# Fitting an antibody to a charged, helical site on a DUF1127 protein

Arginine is an awkward partner: its charged tip needs water or polar contacts, while its flat face and long stem can rest against nonpolar groups. This site on a DUF1127 domain-containing protein from Lentibacter sets arginines among serines and a few hydrophobic side chains, mostly on helices. The binder is an antibody Fv. All structures and binding outcomes here are computed predictions, with no measured affinities behind them.

Target sequence: MVNTMNYVVSTTSGALNDAIAELVGKAVSLVSNAAEAFALKREYRKTVSELSSLSGRELADLGLNRSSIHAAAFEAVYG

Starting design: VH: QVQLVQSGAEVKKPGASVKVSCKAFGYTFADHATHWVRQAPGQGLEWVGWIYDDDGMYNYAQKFQGRVTMTRDTSISTAYMELSRLRSDDTAVYYCAREKNDTDTFDIWGQGTMVTVSS VL: DIQMTQSPSSVSASVGDRVTIACRASESISSYLNWYQQRPGKAPQLLIYAASTLHSGVPSRFSGSGSGTDFTLTINSLQPEDFATYYCQQDYRSPLTFGGGTKLEIK

Modelled complex:
């Protein structure tokens, strides 16, 4: 995902072209933010899955229990 | 009184699926993981997996990966285990069990559900 | 996976006897070992957890000992209700595994 439209807009002038550039920039930013959010959610789900493959003892060695897995995964990914 | 009550016996043909339910009484269902353990006739105990929630907190023994799905409905304090593509060596009593204090120790067991797979 | 081996596979004994059942883990599991009793036609019931701690309501004639790889369940002065199958189970590491069971029969 790239800022190709920002590049295109930077080579033009005029009020109409400036308005188009702003709309394109906002659209590119929204797509980039959505991709980042999806990647972070995928990492969160992966972390929950990995912690869930541990026994109660293995979790306790990490200072965790079953009820704290979601919070720990959230902190590790979004923290 | 704390107890787990399971659904009734099932007879299935090879290739079918079965879904066993396990209803909890007398404790806060959402605060405990539920494990599933099976026992073939005349044989020992085999761990199938556990579930805490449907949002990624479950794990299955490798031999059941791809064939077992564990779910829950906290509004009725019930856990479910579904086993698909059944074969004759899946014939067993299936138990649900509550884990004790976030350990993998099973302090409350359901009465068991006999699943018979025969052609 | 941690393999749990129980011995003997069966034992015959009389009411009043002392019986010892062994459980061996294929690698050290510290004290993460549980014992269950299963009477014929019934679900298993927890007897002992953490190798030696009696579960609530379990008679004091039951005791557990051991750590590492070698564990023992002892039943002092057998009662008629003690004739059942006994299983050990490790909770040290996933996947959870059980011993093959020891059937205690009346002589």
């Amino acid at each position: 995902m790239v800022n190709t439209m920002n590049y295109v807009v930077s080579t033009t002038s005029g009020a109409l072209n400036d308005a188009i550039a702003e709309l394109v920039g906002k659209a590119v930013s929204l797509v980039s933010n959505a991709a980042e959010a999806f990647a972070l959610k995928r990492e969160y789900r992966k972390t929950v899955s990995e912690l869930s493959s541990l026994s109660g003892r293995e979790l306790a060695d990490l200072g965790l229990n079953r009820s704290s897995i979601h919070a720990a995964a959230f902190e590790a990914v979004y923290g | 009184q704390v107890q787990l009550v399971q659904s009734g016996a099932e007879v299935k043909k090879p290739g079918a699926s079965v879904k066993v339910s396990c209803k909890a009484f007398g404790y806060t269902f959402a605060d405990h993981a539920t494990h599933w353990v099976r026992q073939a006739p005349g044989q020992g105990l085999e761990w199938v997996g556990w579930i805490y929630d449907d949002d990624g907190m479950y794990n299955y023994a490798q031999k059941f990966q791809g064939r077992v799905t564990m779910t829950r409905d906290t509004s009725i304090s019930t856990a479910y285990m579904e086993l698909s593509r059944l074969r004759s060596d899946d014939t067993a009593v299936y138990y649900c069990a509550r884990e004790k204090n976030d350990t993998d120790t099973f302090d409350i067991w359901g009465q068991g559900t006999m699943v018979t797979v025969s052609s | 996976d941690i393999q749990m081996t129980q011995s003997p596979s069966s034992v015959s004994a009389s009411v009043g006897d002392r019986v010892t059942i062994a459980c061996r883990a294929s690698e050290s599991i510290s004290s993460y070992l549980n014992w269950y009793q299963q009477r014929p036609g019934k679900a298993p019931q927890l007897l002992i957890y953490a190798a030696s701690t009696l579960h609530s309501g379990v008679p004091s004639r039951f005791s557990g000992s051991g750590s590492g790889t070698d564990f023992t369940l002892t039943i002092n002065s057998l009662q008629p209700e003690d004739f059942a199958t006994y299983y050990c189970q490790q909770d040290y590491r996933s996947p959870l595994t059980f011993g093959g069971g020891t059937k205690l029969e009346i002589k």

Numbering runs sequentially along each chain and follows no antibody scheme. Each candidate is made from the best design so far and compared with it.

## The light-chain CDR-L3 loop

Light-chain Tyr92 lies against target Arg57, and its backbone hydrogen-bonds to target Ser55 and Arg57. What happens on changing Tyr92 to Phe?

Prediction: The mutation is predicted to be harmless, but brings no gain and is not kept. The same contacts persist, suggesting that they do not need the hydroxyl.

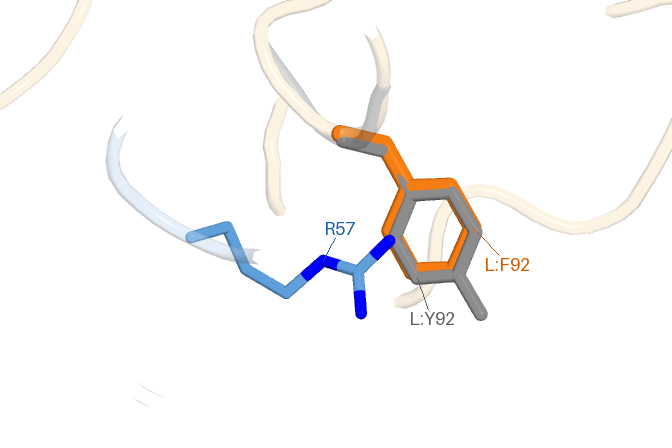
Light-chain Tyr92 to Phe beside target Arg57, with the old side chain gray, the new one orange and the target blue. Here and below, any dashes link polar atoms that lie close in one sampled model; a bond that most other predictions lack is treated as absent in the text.

Light-chain Asp91 only grazes target Ser55 and Arg57. How does Asp91 to Ala fare?

Prediction: Predicted affinity rises, and this becomes the best design so far. Alanine just brushes target Arg57. Elsewhere, heavy-chain Asp102 gains a hydrogen bond to the backbone of target Arg66, while light-chain Arg93 leaves target Glu58. Removing a poorly partnered charge may let the loops settle better.

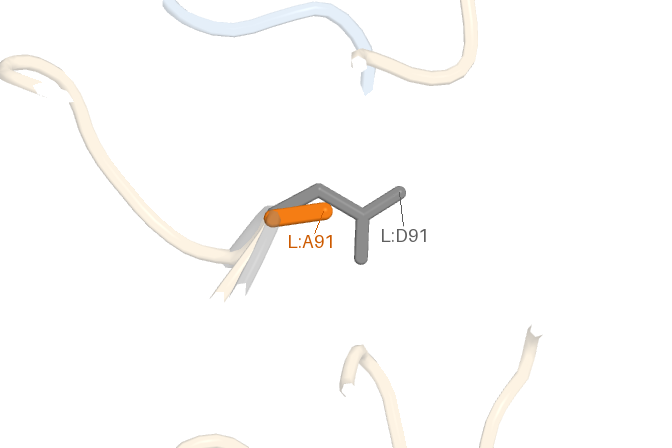
Light-chain Asp91 to Ala, with no target residue near enough to draw.

## The heavy-chain loops around target Arg66

In CDR-H3, heavy-chain Asp104 forms a salt bridge with target Arg66 and hydrogen-bonds to the backbone of target Gly56. What does Asp104 to Gln do?

Prediction: The candidate ranks far worse and is dropped. No reliable bound arrangement emerges, so its contacts are unknown. Glutamine is longer and neutral, and probably cannot replace a short acid here.

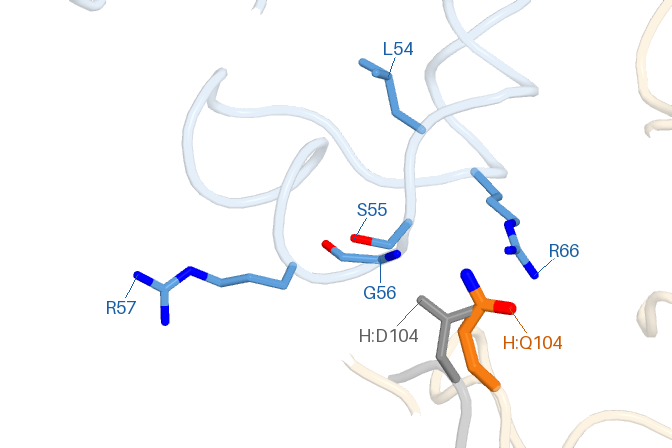
Heavy-chain Asp104 to Gln, with target Leu54, Ser55, Gly56, Arg57 and Arg66.

What about heavy-chain Asp104 to Leu, replacing the same partner of target Gly56 and Arg66 with a hydrocarbon?

Prediction: Predicted affinity falls sharply, so aspartate stays. The complex cannot be modelled with confidence. Leucine branches like aspartate, which suggests that shape without the carboxylate is insufficient.

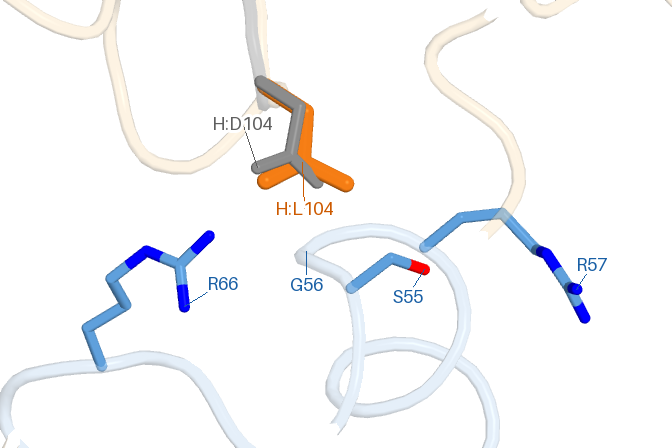
Heavy-chain Asp104 to Leu, laid onto the earlier design's pose near target Ser55, Gly56, Arg57 and Arg66.

In CDR-H2, heavy-chain Tyr52 rests on target Arg66 and Ser67. What follows from Tyr52 to Leu?

Prediction: Predicted affinity is about the same, and tyrosine is retained. Leucine still meets target Arg66 but not Ser67, and heavy-chain Met57 loses contact with that arginine. A sizeable aliphatic group apparently can stand in for the ring.

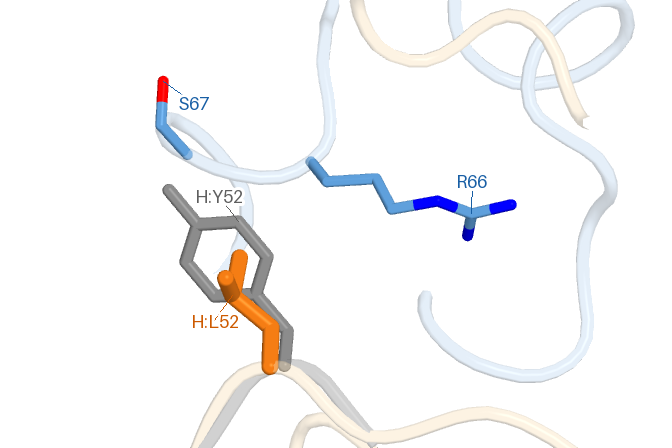
Heavy-chain Tyr52 to Leu beside target Arg66 and Ser67.

Heavy-chain Asn59 sits against target Ser52 and Ser53. How does Asn59 to Glu compare?

Prediction: It is far inferior by the score and is set aside. Its placement on the target is uncertain, but a longer, charged side chain may be hard to accommodate against these small, neutral residues.

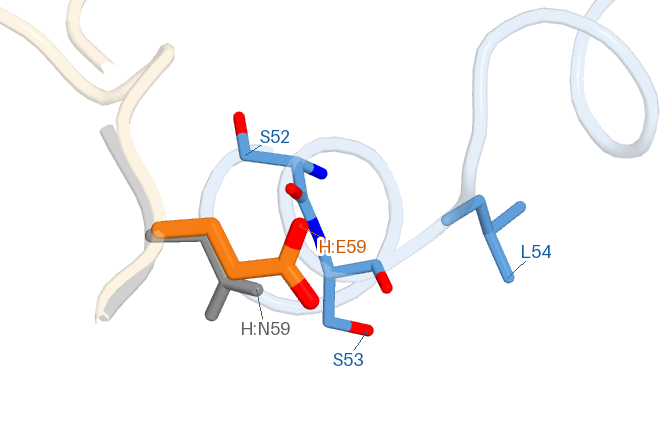
Heavy-chain Asn59 to Glu, overlaid on the earlier design's pose with target Ser52, Ser53 and Leu54.

Heavy-chain Glu99, in CDR-H3, presses against target Arg66 and forms a salt bridge with it. What comes of shortening Glu99 to Asp?

Prediction: The mutation is predicted to be helpful and is carried forward. Aspartate keeps the salt bridge without the packing, and heavy-chain Asp102 now also pairs with the charge of target Arg66. The shorter acid may leave the arginine room to sit among the loop's carboxylates.

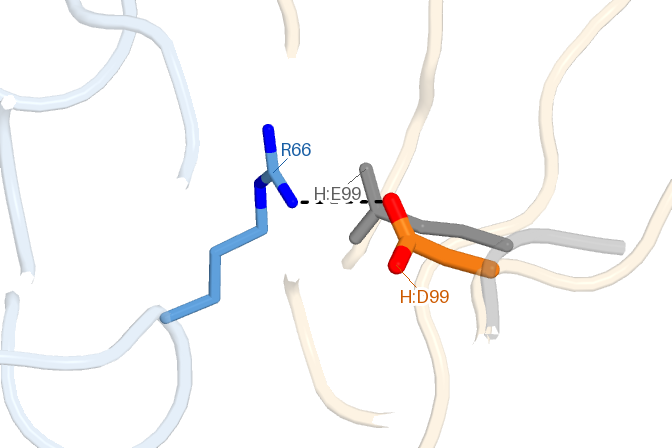
Heavy-chain Glu99 to Asp next to target Arg66.

Heavy-chain Tyr52 still contacts target Arg66 and Ser67. Where does Tyr52 to Val rank?

Prediction: It ranks worse and is not kept. Valine scarcely reaches target Arg66. The backbone of heavy-chain Gly56 gains a hydrogen bond to target Ser52, but heavy-chain Asp102 parts from target Asn65. Since leucine was tolerated, though in an earlier design, valine's shorter reach is a likely cause.

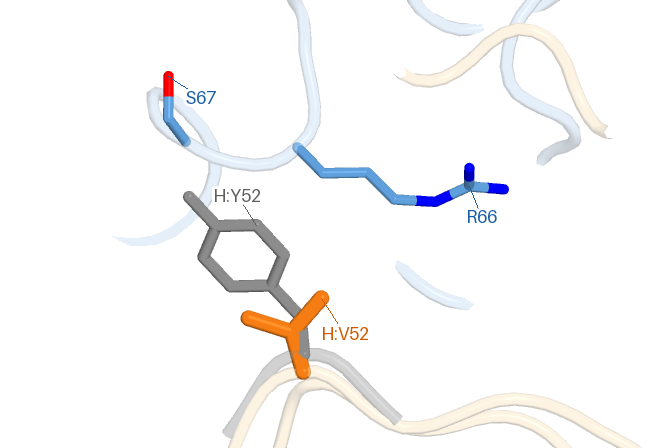
Heavy-chain Tyr52 to Val, with target Arg66 and Ser67.

Heavy-chain Trp50, in CDR-H2, lies against target Ser52 and Arg66. What is the effect of Trp50 to Gln?

Prediction: Predicted affinity is lower, so tryptophan stays. Glutamine only skims those residues, and heavy-chain Asp99 and Asp102 lose their salt bridges to target Arg66. Heavy-chain Asn59 trades contact with target Ser52 for a hydrogen bond to the backbone of target Ser53. The broad indole probably holds the arginine where the acids can reach it.

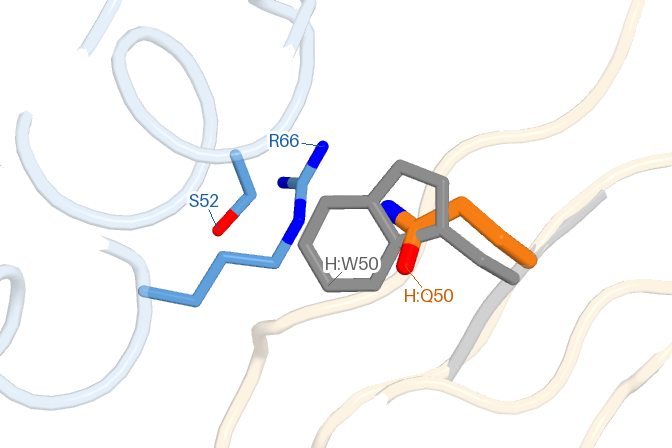
Heavy-chain Trp50 to Gln beside target Ser52 and Arg66.

## The rim and the centre of the interface

Heavy-chain Tyr58, in CDR-H2, makes only glancing contact with target Ser52. What happens with Tyr58 to Gln?

Prediction: The ranking is essentially unchanged, and the best design so far stands. Glutamine is similarly peripheral, and heavy-chain Asn59 loses contact with target Ser53. The tyrosine ring seems to contribute little directly.

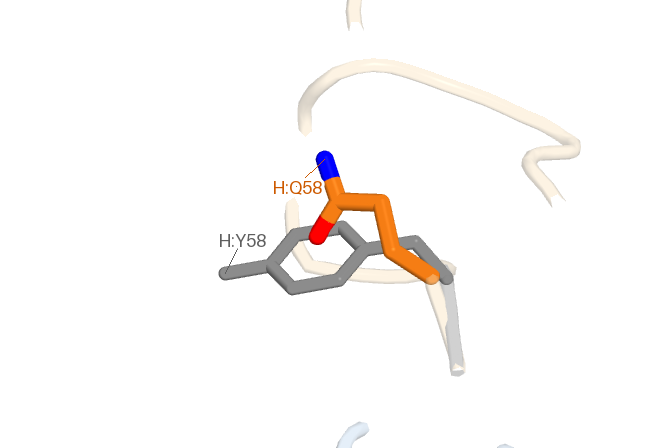
Heavy-chain Tyr58 to Gln, with no target residue close enough to show.

Heavy-chain Tyr52 touches target Arg66 and Ser67, while light-chain Tyr92 rests on target Arg57 and hydrogen-bonds through its backbone to target Ser55 and Arg57. What if heavy-chain Tyr52 to Ser is combined with light-chain Tyr92 to Arg?

Prediction: Together they are predicted to be harmful, and neither is kept. The serine has no stable target contact. The arginine adds a salt bridge to target Asp61 and keeps the old contacts except the hydrogen bond to target Arg57. Light-chain Tyr32 gains a hydrogen bond to target Arg57, light-chain Ser94 bonds to the backbone of target Ser53, and light-chain Arg93 meets target Glu58. Heavy-chain Asp102 leaves target Asn65. Lost packing around target Arg66 may outweigh the gains, although neither mutation is tested alone.

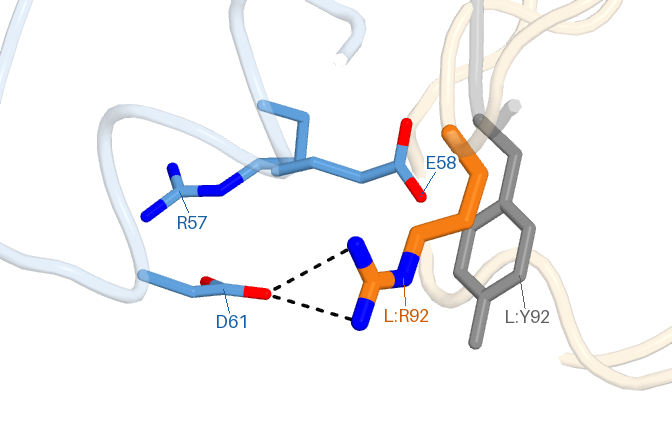
Light-chain Tyr92 to Arg, with target Arg57, Glu58 and Asp61.

Heavy-chain Asp102, in CDR-H3, touches target Asn65 and Arg66, engaging the latter through a salt bridge and a hydrogen bond to its backbone. How does Asp102 to Pro fare?

Prediction: Predicted affinity falls, and the candidate is discarded. Proline merely brushes target Gly56 and Arg57. The missing carboxylate is a likely cause, and the rigid ring may also reshape the loop.

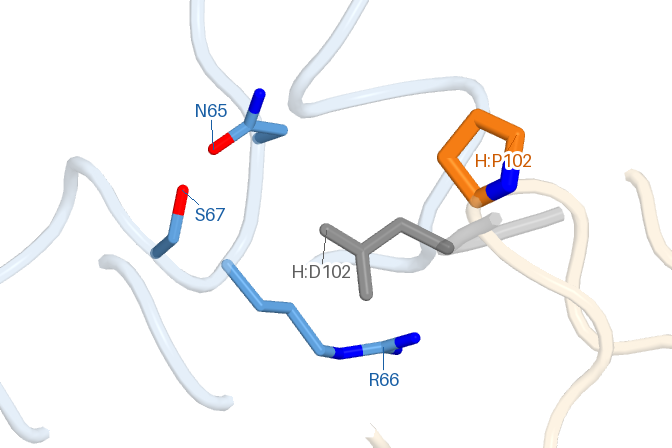
Heavy-chain Asp102 to Pro near target Asn65, Arg66 and Ser67.

Heavy-chain Met57 lies across target Arg66, Ile69 and His70, while heavy-chain Tyr58 grazes target Ser52. What do Met57 to Ile and Tyr58 to Trp do together?

Prediction: The candidate is superior by the score and becomes the best design so far. Isoleucine contacts target Ile69 and His70 but not Arg66, tryptophan hardly reaches target Ser52, and heavy-chain Asn59 loses contact with target Ser53. A less flexible hydrophobic side chain may suit this patch, but the contacts do not explain the gain, and neither mutation can be credited alone.

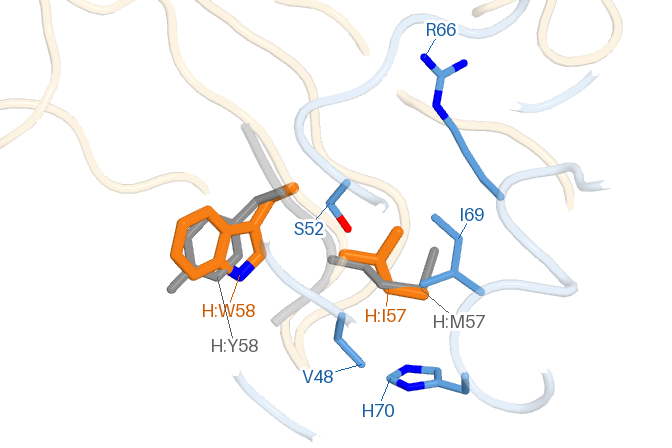
Heavy-chain Met57 to Ile and Tyr58 to Trp, with target Val48, Ser52, Arg66, Ile69 and His70.

Heavy-chain Asp104 still links the backbone of target Gly56 with the charge of target Arg66. What results from Asp104 to Pro?

Prediction: Predicted affinity is far lower, and aspartate remains. No trustworthy pose is found. Proline may distort the loop, but the similar outcomes with glutamine and leucine point to the lost carboxylate.

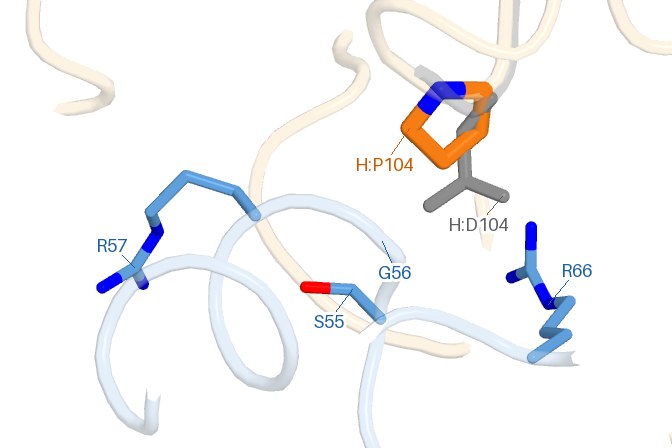
Heavy-chain Asp104 to Pro, placed on the earlier design's pose with target Ser55, Gly56, Arg57 and Arg66.

Heavy-chain Asp102 touches target Asn65 and bonds to target Arg66, and light-chain Tyr32, in CDR-L1, leans on target Arg57. How does Asp102 to Arg with Tyr32 to Phe compare?

Prediction: The pair ranks worse and is not adopted. The new arginine keeps only the contact with target Asn65. Phenylalanine still rests on target Arg57, and light-chain Arg93 regains target Glu58. Reversing the charge beside target Arg66 is the likelier cause, though the mutations are not separated.

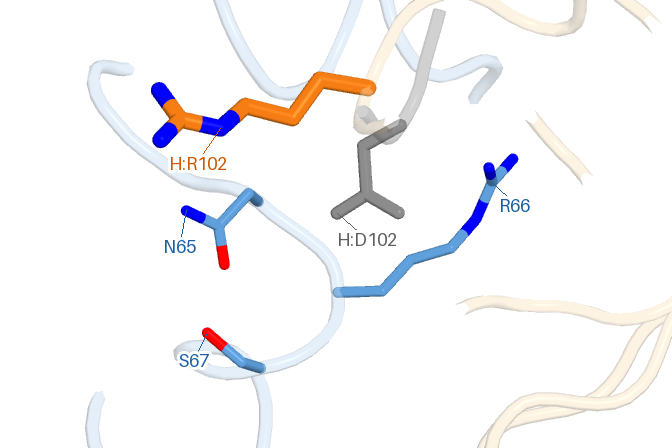
Heavy-chain Asp102 to Arg beside target Asn65, Arg66 and Ser67.

## The whole interface

The best design overall carries light-chain Asp91 to Ala with heavy-chain Glu99 to Asp, Met57 to Ile and Tyr58 to Trp. It ranks far better than the start, and its interface is modelled with confidence. In that model, heavy-chain Asp55 also forms a salt bridge and a backbone hydrogen bond with target Arg45.

Final design: VH: QVQLVQSGAEVKKPGASVKVSCKAFGYTFADHATHWVRQAPGQGLEWVGWIYDDDGIWNYAQKFQGRVTMTRDTSISTAYMELSRLRSDDTAVYYCARDKNDTDTFDIWGQGTMVTVSS VL: DIQMTQSPSSVSASVGDRVTIACRASESISSYLNWYQQRPGKAPQLLIYAASTLHSGVPSRFSGSGSGTDFTLTINSLQPEDFATYYCQQAYRSPLTFGGGTKLEIK

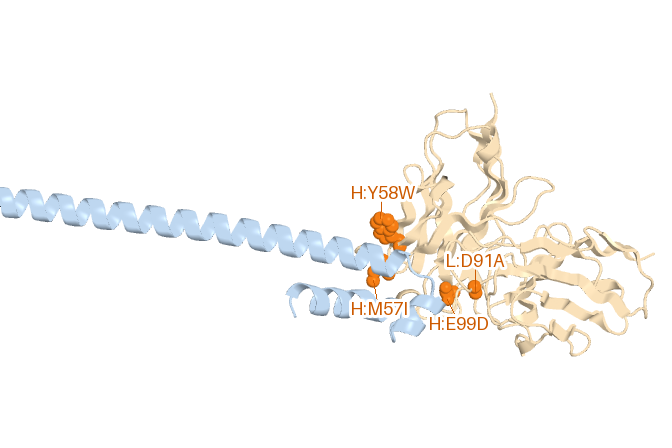
The final complex, with the target pale blue, the binder pale orange and side chains that differ from the start as orange spheres.

Above all, the predictions favor short acids and broad packing surfaces around target Arg66. Aspartates at heavy-chain positions 99, 102 and 104 supply the charge, with position 104 especially sensitive. Heavy-chain Trp50 and a side chain with the reach of tyrosine or leucine at heavy-chain position 52 supply the packing.

Around this core, they favor alanine over aspartate at light-chain position 91, and heavy-chain Ile57, against target Ile69 and His70, together with heavy-chain Trp58. Aromatic rings at light-chain positions 32 and 92 meet target Arg57, and the hydroxyl at 92 appears optional.

The predictions argue against removing the CDR-H3 acids, placing small residues at heavy-chain position 52, exchanging heavy-chain Trp50 for glutamine, or putting glutamate in place of the compact, neutral heavy-chain Asn59.